Shaping an antibody Fv against primosomal replication protein N

An arginine on a loop of primosomal replication protein N, from Betaproteobacteria, meets an unusual mixture of partners in the starting complex: an aromatic ring, an acid and another arginine, all from the light chain of an antibody Fv. Structures and outcomes alike, including whether a mutation strengthens, weakens or preserves binding, are computed rather than measured.

Target sequence: MLDGELVELDTLRYTPAGVARIALKIRHTSTQQEAGVERKVQCDIPALALGVAAKQASEMQVGQRVRVEGFLAQRSLRITQLVLHINNIILG

Starting Fv: VH: DVQLVESGGGLVQPGGSRKLSCSASGFTFSDYEMHWVRQAPEKGLEWVAYIISTGTVKYYADTVKGRFTISRDDPKNTLFLQMTSLRSEDTAMYYCVRLPDPDSDDFFAFWGQGTTLTVSS VL: DIVMTQATSSVPVTPGESVSISCRSSKSLRNVFGDNLLYWFLQRPGQSPQLLIYRASNRFSGVPDRFSGSGSGTAFTLTISRLEAEDVGVYYCMQNGGTKYTFGAGTKLELK

Backbone model:
Amino acid sequence: MLDGELVELDTLRYTPAGVARIALKIRHTSTQQEAGVERKVQCDIPALALGVAAKQASEMQVGQRVRVEGFLAQRSLRITQLVLHINNIILG
Amino acid sequence: DVQLVESGGGLVQPGGSRKLSCSASGFTFSDYEMHWVRQAPEKGLEWVAYIISTGTVKYYADTVKGRFTISRDDPKNTLFLQMTSLRSEDTAMYYCVRLPDPDSDDFFAFWGQGTTLTVSS
Amino acid sequence: DIVMTQATSSVPVTPGESVSISCRSSKSLRNVFGDNLLYWFLQRPGQSPQLLIYRASNRFSGVPDRFSGSGSGTAFTLTISRLEAEDVGVYYCMQNGGTKYTFGAGTKLELK
């Protein structure tokens, strides 16, 4: 579960199997406790959506607030970059 | 060995039609999006169209949109370009091409030898 | 559509020299993951184009290490060190960062 601002939105594309695919970047800001000290955190999280979620994301605009559900995984078996794989995305 | 072999070019009058074919071998054709790229005499490369592997999504350059149709017959490992309302500016060498994928680790490119289309009165 | 500009159309060259070819895009070619979706092709006289560099800076298999790509975003450079006679031909940049693919107009290298 992640809240943030949509800061990048790539072009909608299709996988070889014909499944819609779109990459986006979400800027997350929160306040966290770390070793008893309050810390403000900002991070830009690369994310990938497939299917219905990709179609929904493609209709959004940079600057909008979003909420996403998903899981972290490597970009591929060989590329160790962590990417948020979106199961659900809505405005708000 | 990957091979892409284009055919179907030749001389056509303005306003005419022509269907180009490309026979593919050496890879699983049905897994890949395929492209047509053309090169007018003494000119640079111009991307024309591509079709995704399922055939359900197609894109065209503005210069050919509405006149050209890309298609594929995966059981026959064949890519097509149906051209209509041909103009003299469509005169070019037409290449059948597999290009690198922007979304994956597939960064291979394979080009055919090309087939020449001449549109002339 | 993303416009690819190769400002120089022809460069006379001598074997052994180093040569740089520029390519600019009308829009950033960097995707969300940080890839620069820019490719370099060489078309030797009488031949089909061949891939040299993928994703701005990666040499394709079998391409000599005298070819190197650099740049990001909207500005890219192909550099050929210790140029050989067989390196003559037309060099094209290509992008696939947008929905459609586009090529630059090409830069021809020819022997003096």

Binder residues carry the prefix H: or L: for the heavy or light chain, target residues carry none, and numbering is sequential along each chain. The arginine is Arg75, approached by L:Phe33, L:Asp35 and L:Arg55. Nearby, L:Val32 lies across the target's strands, while CDR-H2 faces the stretch from Tyr14 to Ala17 and H:Asp103 forms salt bridges with Arg13 and Arg21. Each trial modifies the best design so far, called the parent sequence.

1. Following L:F33T, the Fv is predicted to bind far more weakly. In the parent sequence, this CDR-L1 phenylalanine rests against Ala23, Pro46, Arg75, Gln81 and Val83. With threonine, no reliable pose emerges, so individual contacts cannot be compared. A short, partly polar side chain probably cannot cover the surface that the ring spans.

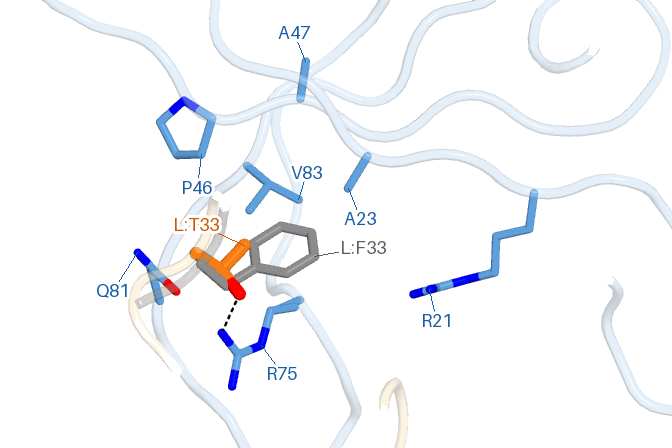
L:F33T beside Ala23, Pro46, Arg75 and Val83, with the old side chain gray, the new one orange and target residues blue. Dashes in these pictures mark polar contacts in a single prediction; some don't hold up in repeat predictions, and the text doesn't count them.

2. H:Y59K appears neutral for predicted binding. The CDR-H2 tyrosine only grazes Leu12 and Tyr14, and lysine makes no lasting contact. The ring seems to contribute little at this edge of the interface, and the parent sequence is retained.

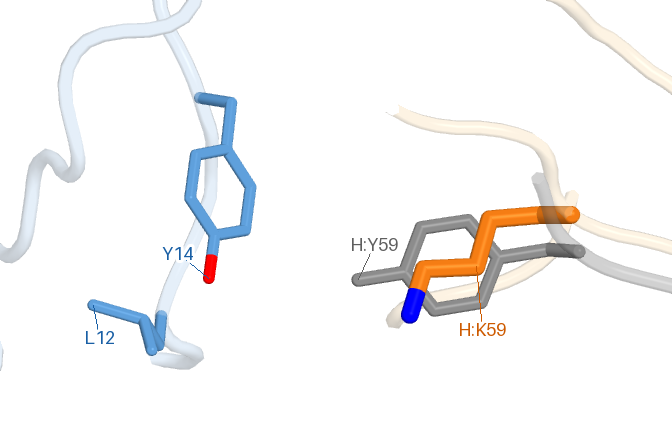
H:Y59K with Leu12 and Tyr14.

3. For the binder carrying L:V32T and L:F33R, computed association is strongly disfavored relative to the parent sequence. Threonine keeps the backbone hydrogen bonds to Asp10 and Lys25 and adds a further bond to Asp10, but gives up valine's packing against Ala23, Lys25 and Pro46. Arginine retains only Arg75 among the ring's partners, placing like charges together. Lost nonpolar contact and repulsion are plausible causes, although the two mutations cannot be weighed separately.

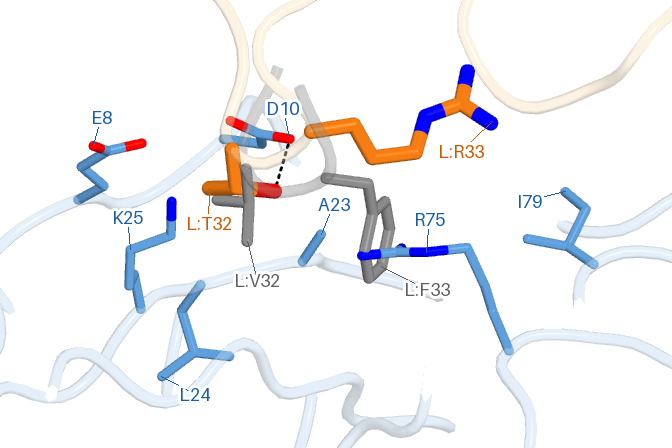
L:V32T and L:F33R with Asp10, Ala23, Lys25 and Arg75.

4. If H:S53A is introduced, the Fv is expected to bind more strongly. Serine in CDR-H2 touches Pro16 and hydrogen-bonds to its backbone, whereas alanine keeps only the packing. A hydroxyl must shed water to enter an interface, and this bond may not repay that cost, leaving a methyl group better suited to the proline ring. The variant becomes the parent sequence.

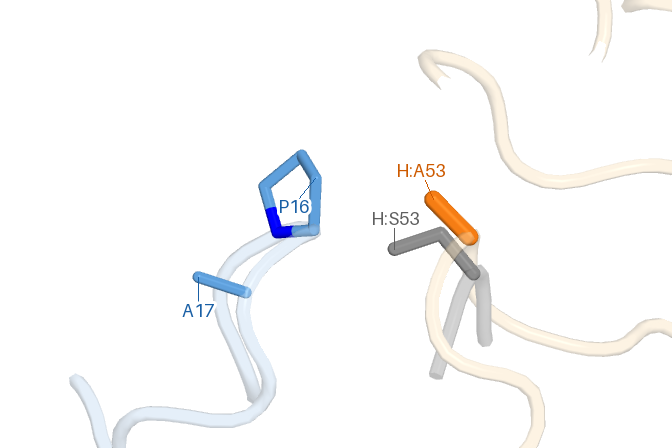
H:S53A with Pro16 and Ala17.

5. Following H:I52Q, modelled binding is weaker. In the current parent sequence, this CDR-H2 isoleucine only brushes Tyr14, Thr15, Pro16 and Gly18. Glutamine gains a hydrogen bond to the Thr15 backbone, so the contacts alone do not explain the decline. A branched, nonpolar side chain may fit this space or support the loop better.

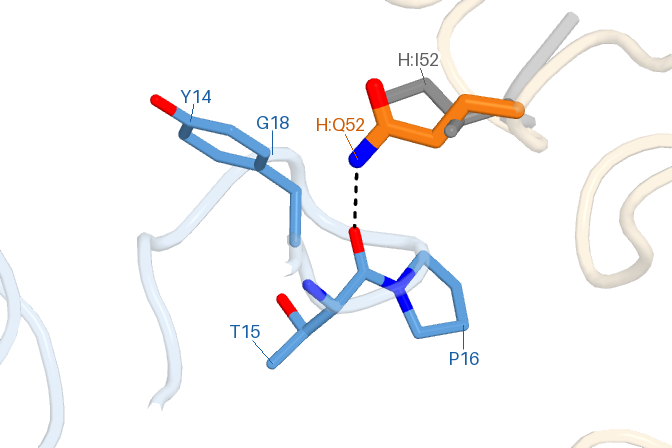
H:I52Q with Tyr14, Thr15, Pro16 and Gly18.

6. L:F33M together with L:Y101Q appears to impair predicted binding. Methionine reaches Arg75 and Val83 but loses Ala23, Pro46 and Gln81, including a backbone hydrogen bond that the parent sequence makes to Gln81. In CDR-L3, glutamine loses tyrosine's faint contact with Arg13, while L:Val32 picks up Glu8. A flexible chain may replace a flat ring poorly even when it is hydrophobic, though either mutation could contribute.

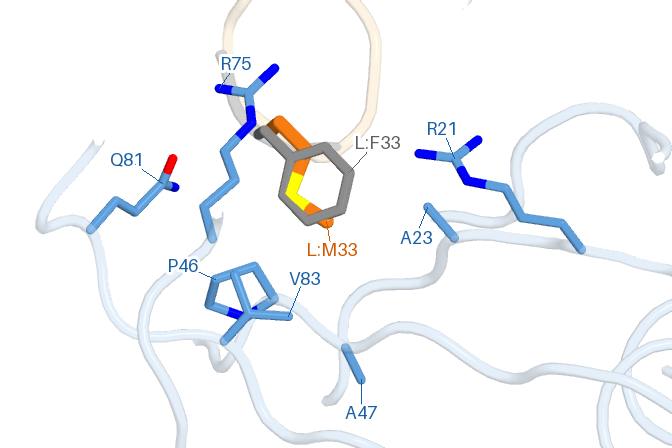
L:F33M with Ala23, Pro46, Arg75, Gln81 and Val83.

7. For the binder carrying L:Y101F, predicted association is on par with the parent sequence. Both rings lie just within reach of Arg13, which suggests that the tyrosine hydroxyl adds little. The mutation is not carried forward.

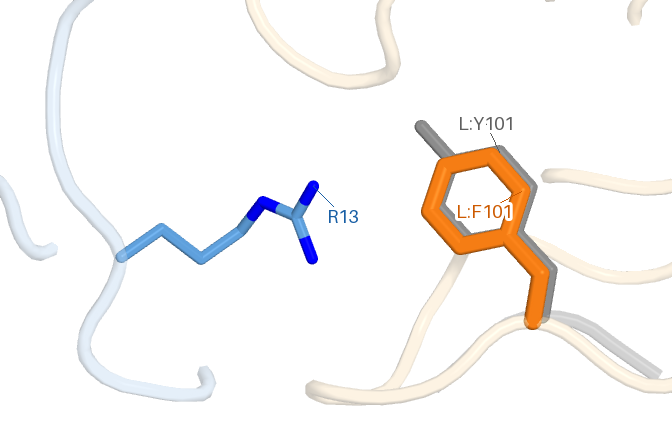
L:Y101F with Arg13.

8. With H:D31E, the Fv is expected to bind about as strongly as before. The longer acid in CDR-H1 loses aspartate's marginal contact with Pro16, and the backbone bond between L:Phe33 and Gln81 also disappears. Neither loss appears costly here, and aspartate stays.

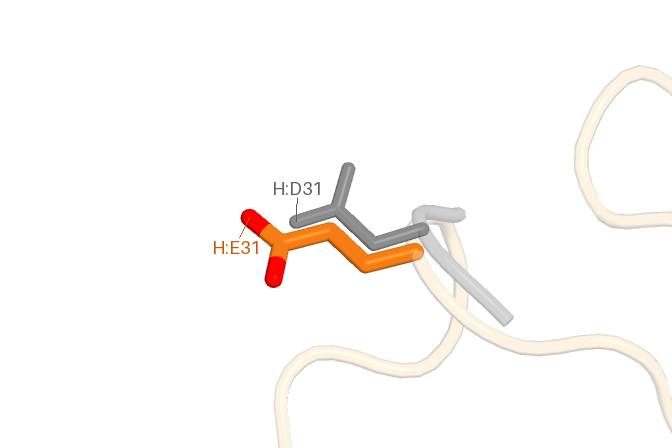
H:D31E, with no target residue close enough to be drawn.

9. Following L:F33N, predicted binding is much weaker. As with threonine, the complex has no dependable pose. The small polar amide offers little to the nonpolar surfaces of Ala23, Pro46 and Val83, and every replacement so far is consistent with a need for a broad hydrophobic side chain.

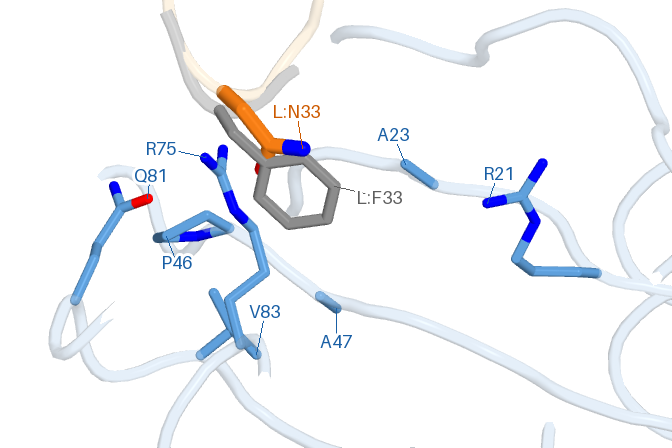
L:F33N with Ala23, Pro46, Arg75 and Val83.

10. H:E33N appears to help predicted binding. The CDR-H1 glutamate has no persistent target contact, and asparagine only skims Pro16, while in the other chain L:Phe33 gains contact with Leu48. Removing an unpaired charge near the interface may help, but these small changes do not establish a cause. The mutation joins H:S53A in the parent sequence.

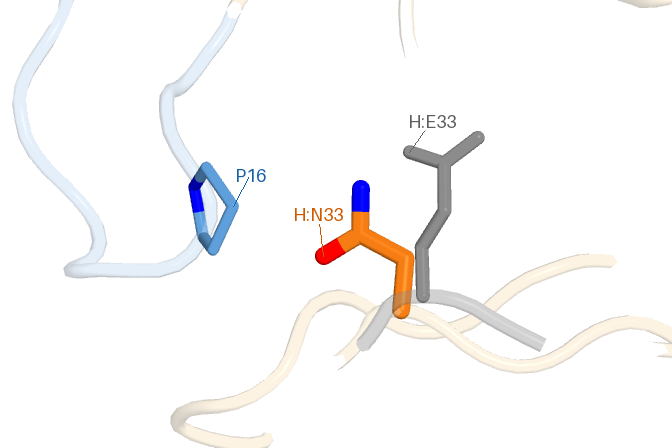
H:E33N with Pro16.

11. For the binder carrying L:R30N, computed association roughly matches the parent sequence. Although this CDR-L1 arginine pairs with Glu8 near Lys25 in the starting complex, it holds no stable contact in the current parent, and neither does asparagine. A contact between L:Thr99 and Thr11 lapses without evident cost. Arginine is kept, though its salt bridge seems dispensable.

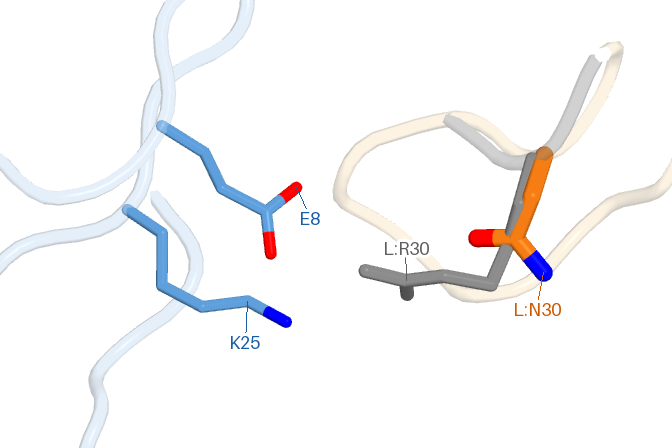
L:R30N with Glu8 and Lys25.

12. If L:R30E and L:D35P are made together, the Fv is expected to bind far less strongly. Position 30 remains out of contact, but proline removes the salt bridge from L:Asp35 to Arg75. The L:Phe33 backbone bond to Gln81 and the L:Thr99 contact with Thr11 also go, while L:Val32 gains Glu8. The lost bridge and proline's constraint on CDR-L1 are likely causes, but an acid introduced near Glu8 could share responsibility.

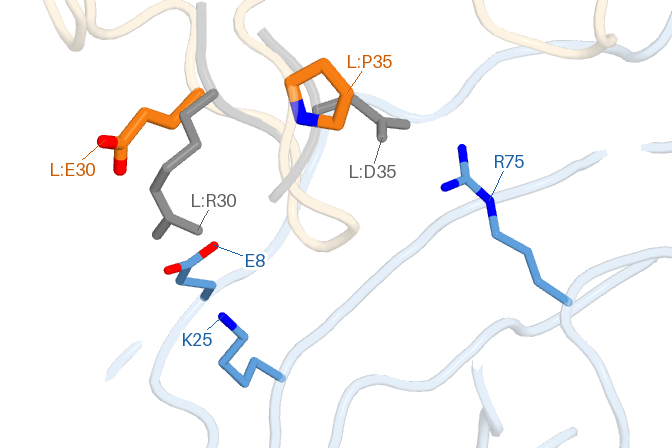
L:D35P and L:R30E with Glu8, Lys25 and Arg75.

13. Following H:D101L, modelled binding is essentially unchanged. Leucine in CDR-H3 settles against Pro16, which aspartate scarcely reaches. Elsewhere, H:Asp105 loses its hydrogen bond to Ser76, L:Phe33 loses Leu48 and L:Thr99 loses Thr11. The local gain may be offset by these losses, and the parent sequence stands.

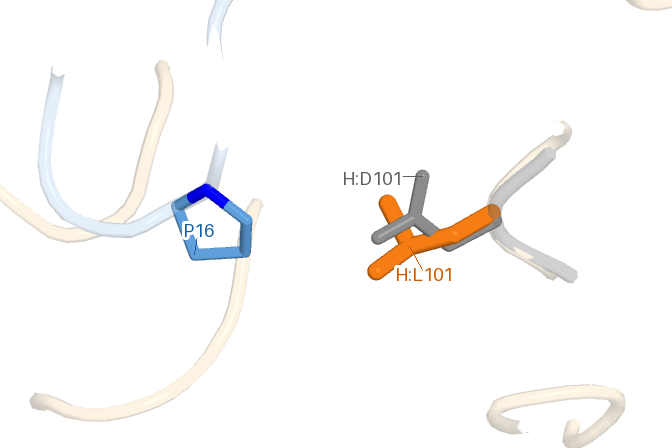
H:D101L with Pro16.

14. The combination of H:I52M and H:V57I appears to hurt predicted binding. Methionine lies more closely against Tyr14, Thr15 and Pro16, isoleucine preserves valine's contact with Tyr14, and L:Thr99 again loses Thr11. These contacts offer no clear explanation. The longer side chains may crowd CDR-H2, but the effect cannot be assigned to either alone.

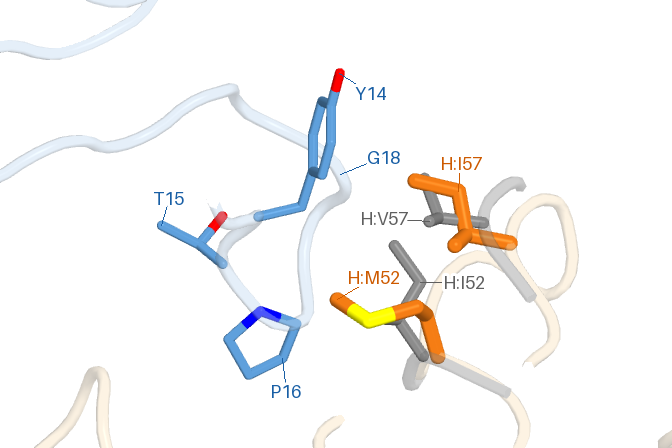
H:I52M and H:V57I with Tyr14, Thr15 and Pro16.

15. For the binder carrying H:A53S, predicted association is less favorable than for the parent sequence. The reversion restores the hydrogen bond to the Pro16 backbone and keeps the packing. Alanine is therefore preferred both with and without H:E33N, supporting the inference that the hydroxyl costs more than its bond returns.

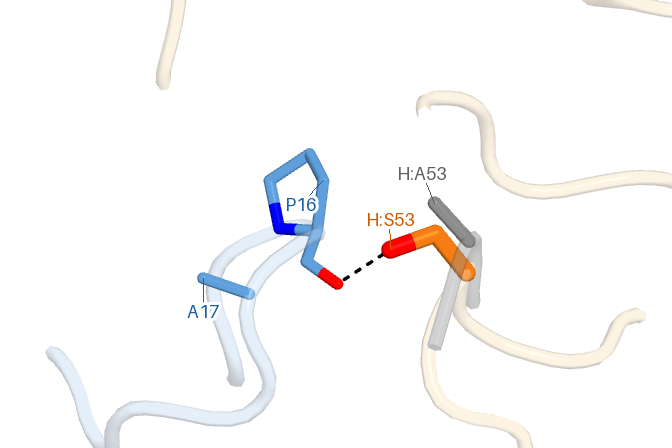
H:A53S with Pro16 and Ala17.

16. With H:I52K, the Fv is expected to bind much less strongly. Lysine lies against Tyr14 and hydrogen-bonds to its backbone, but H:Val57 loses its own contact with Tyr14, and the backbone bond between H:Thr54 and Pro16 disappears. As with glutamine and methionine, a longer, flexible side chain may unsettle the loop, here with the added cost of accommodating a charge.

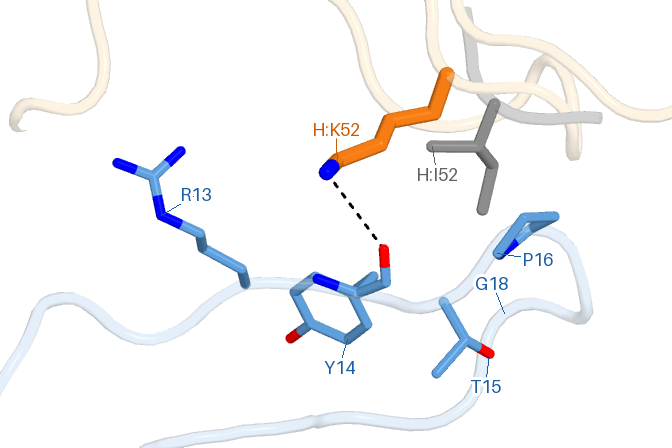
H:I52K with Arg13, Tyr14, Thr15 and Pro16.

17. Following L:N31D and L:G97I, the Fv is predicted to bind more strongly. In CDR-L1, aspartate exchanges asparagine's faint contacts with Glu8, Asp10 and Arg75 for a like-charge approach to Asp10. In CDR-L3, isoleucine keeps glycine's backbone bond to Arg13, while L:Gly98 loses its bond to Arg13 and L:Thr99 loses Thr11. Meanwhile, H:Asp103 gains packing against Tyr14, and H:Asp105 against Ile79. A closer seating of CDR-H3 may explain the improvement, but neither mutation can be credited alone. Both are carried forward.

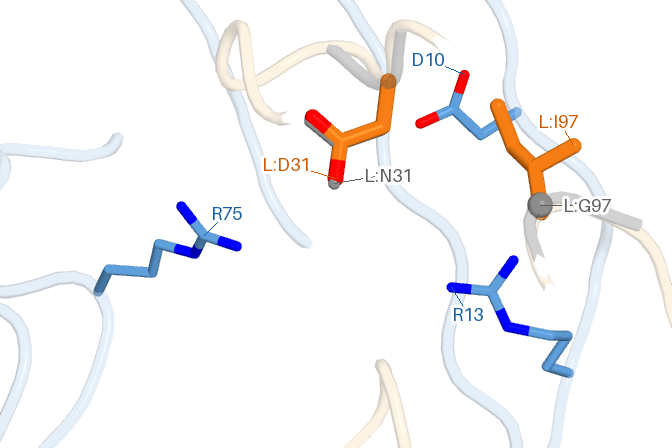
L:N31D and L:G97I with Asp10, Arg13 and Arg75.

The best design overall combines H:E33N, H:S53A, L:N31D and L:G97I. It has a confidently modelled interface and is predicted to bind far better than the starting Fv.

Final Fv: VH: DVQLVESGGGLVQPGGSRKLSCSASGFTFSDYNMHWVRQAPEKGLEWVAYIIATGTVKYYADTVKGRFTISRDDPKNTLFLQMTSLRSEDTAMYYCVRLPDPDSDDFFAFWGQGTTLTVSS VL: DIVMTQATSSVPVTPGESVSISCRSSKSLRDVFGDNLLYWFLQRPGQSPQLLIYRASNRFSGVPDRFSGSGSGTAFTLTISRLEAEDVGVYYCMQNIGTKYTFGAGTKLELK

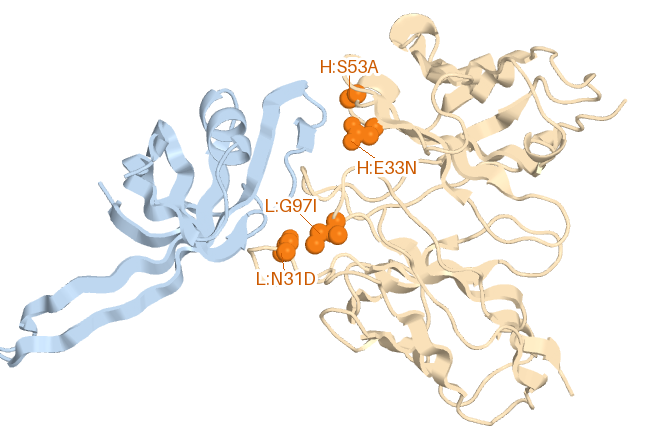
The whole final complex, with the target pale blue, the binder pale orange and side chains that differ from the start as orange spheres.

The predictions favor, above all, a broad aromatic side chain at L:33, covering Ala23, Pro46, Leu48 and Val83 and lying against Arg75 and Gln81. Beside it, L:Val32 supplies nonpolar packing and backbone bonds to Asp10 and Lys25. Acids meet the target's arginines, with L:Asp35 at Arg75 and H:Asp103 at Arg13 and Arg21, although none of these three residues is varied alone.

Along Tyr14 to Ala17, the predictions favor compact, uncharged side chains: alanine at H:53, isoleucine at H:52 and asparagine in place of glutamate at H:33. L:Asp31 and L:Ile97 are supported only as a pair, while H:31, H:59, H:101, L:30 and L:101 each tolerate a substitution without gain. The changes to avoid are small polar residues at L:33, long flexible ones at H:52 and, on the evidence of paired mutations, arginine at L:33 or proline at L:35. Along this stretch of the target, a new hydrogen bond to the backbone is a poor exchange for a well-fitting nonpolar side chain in these models.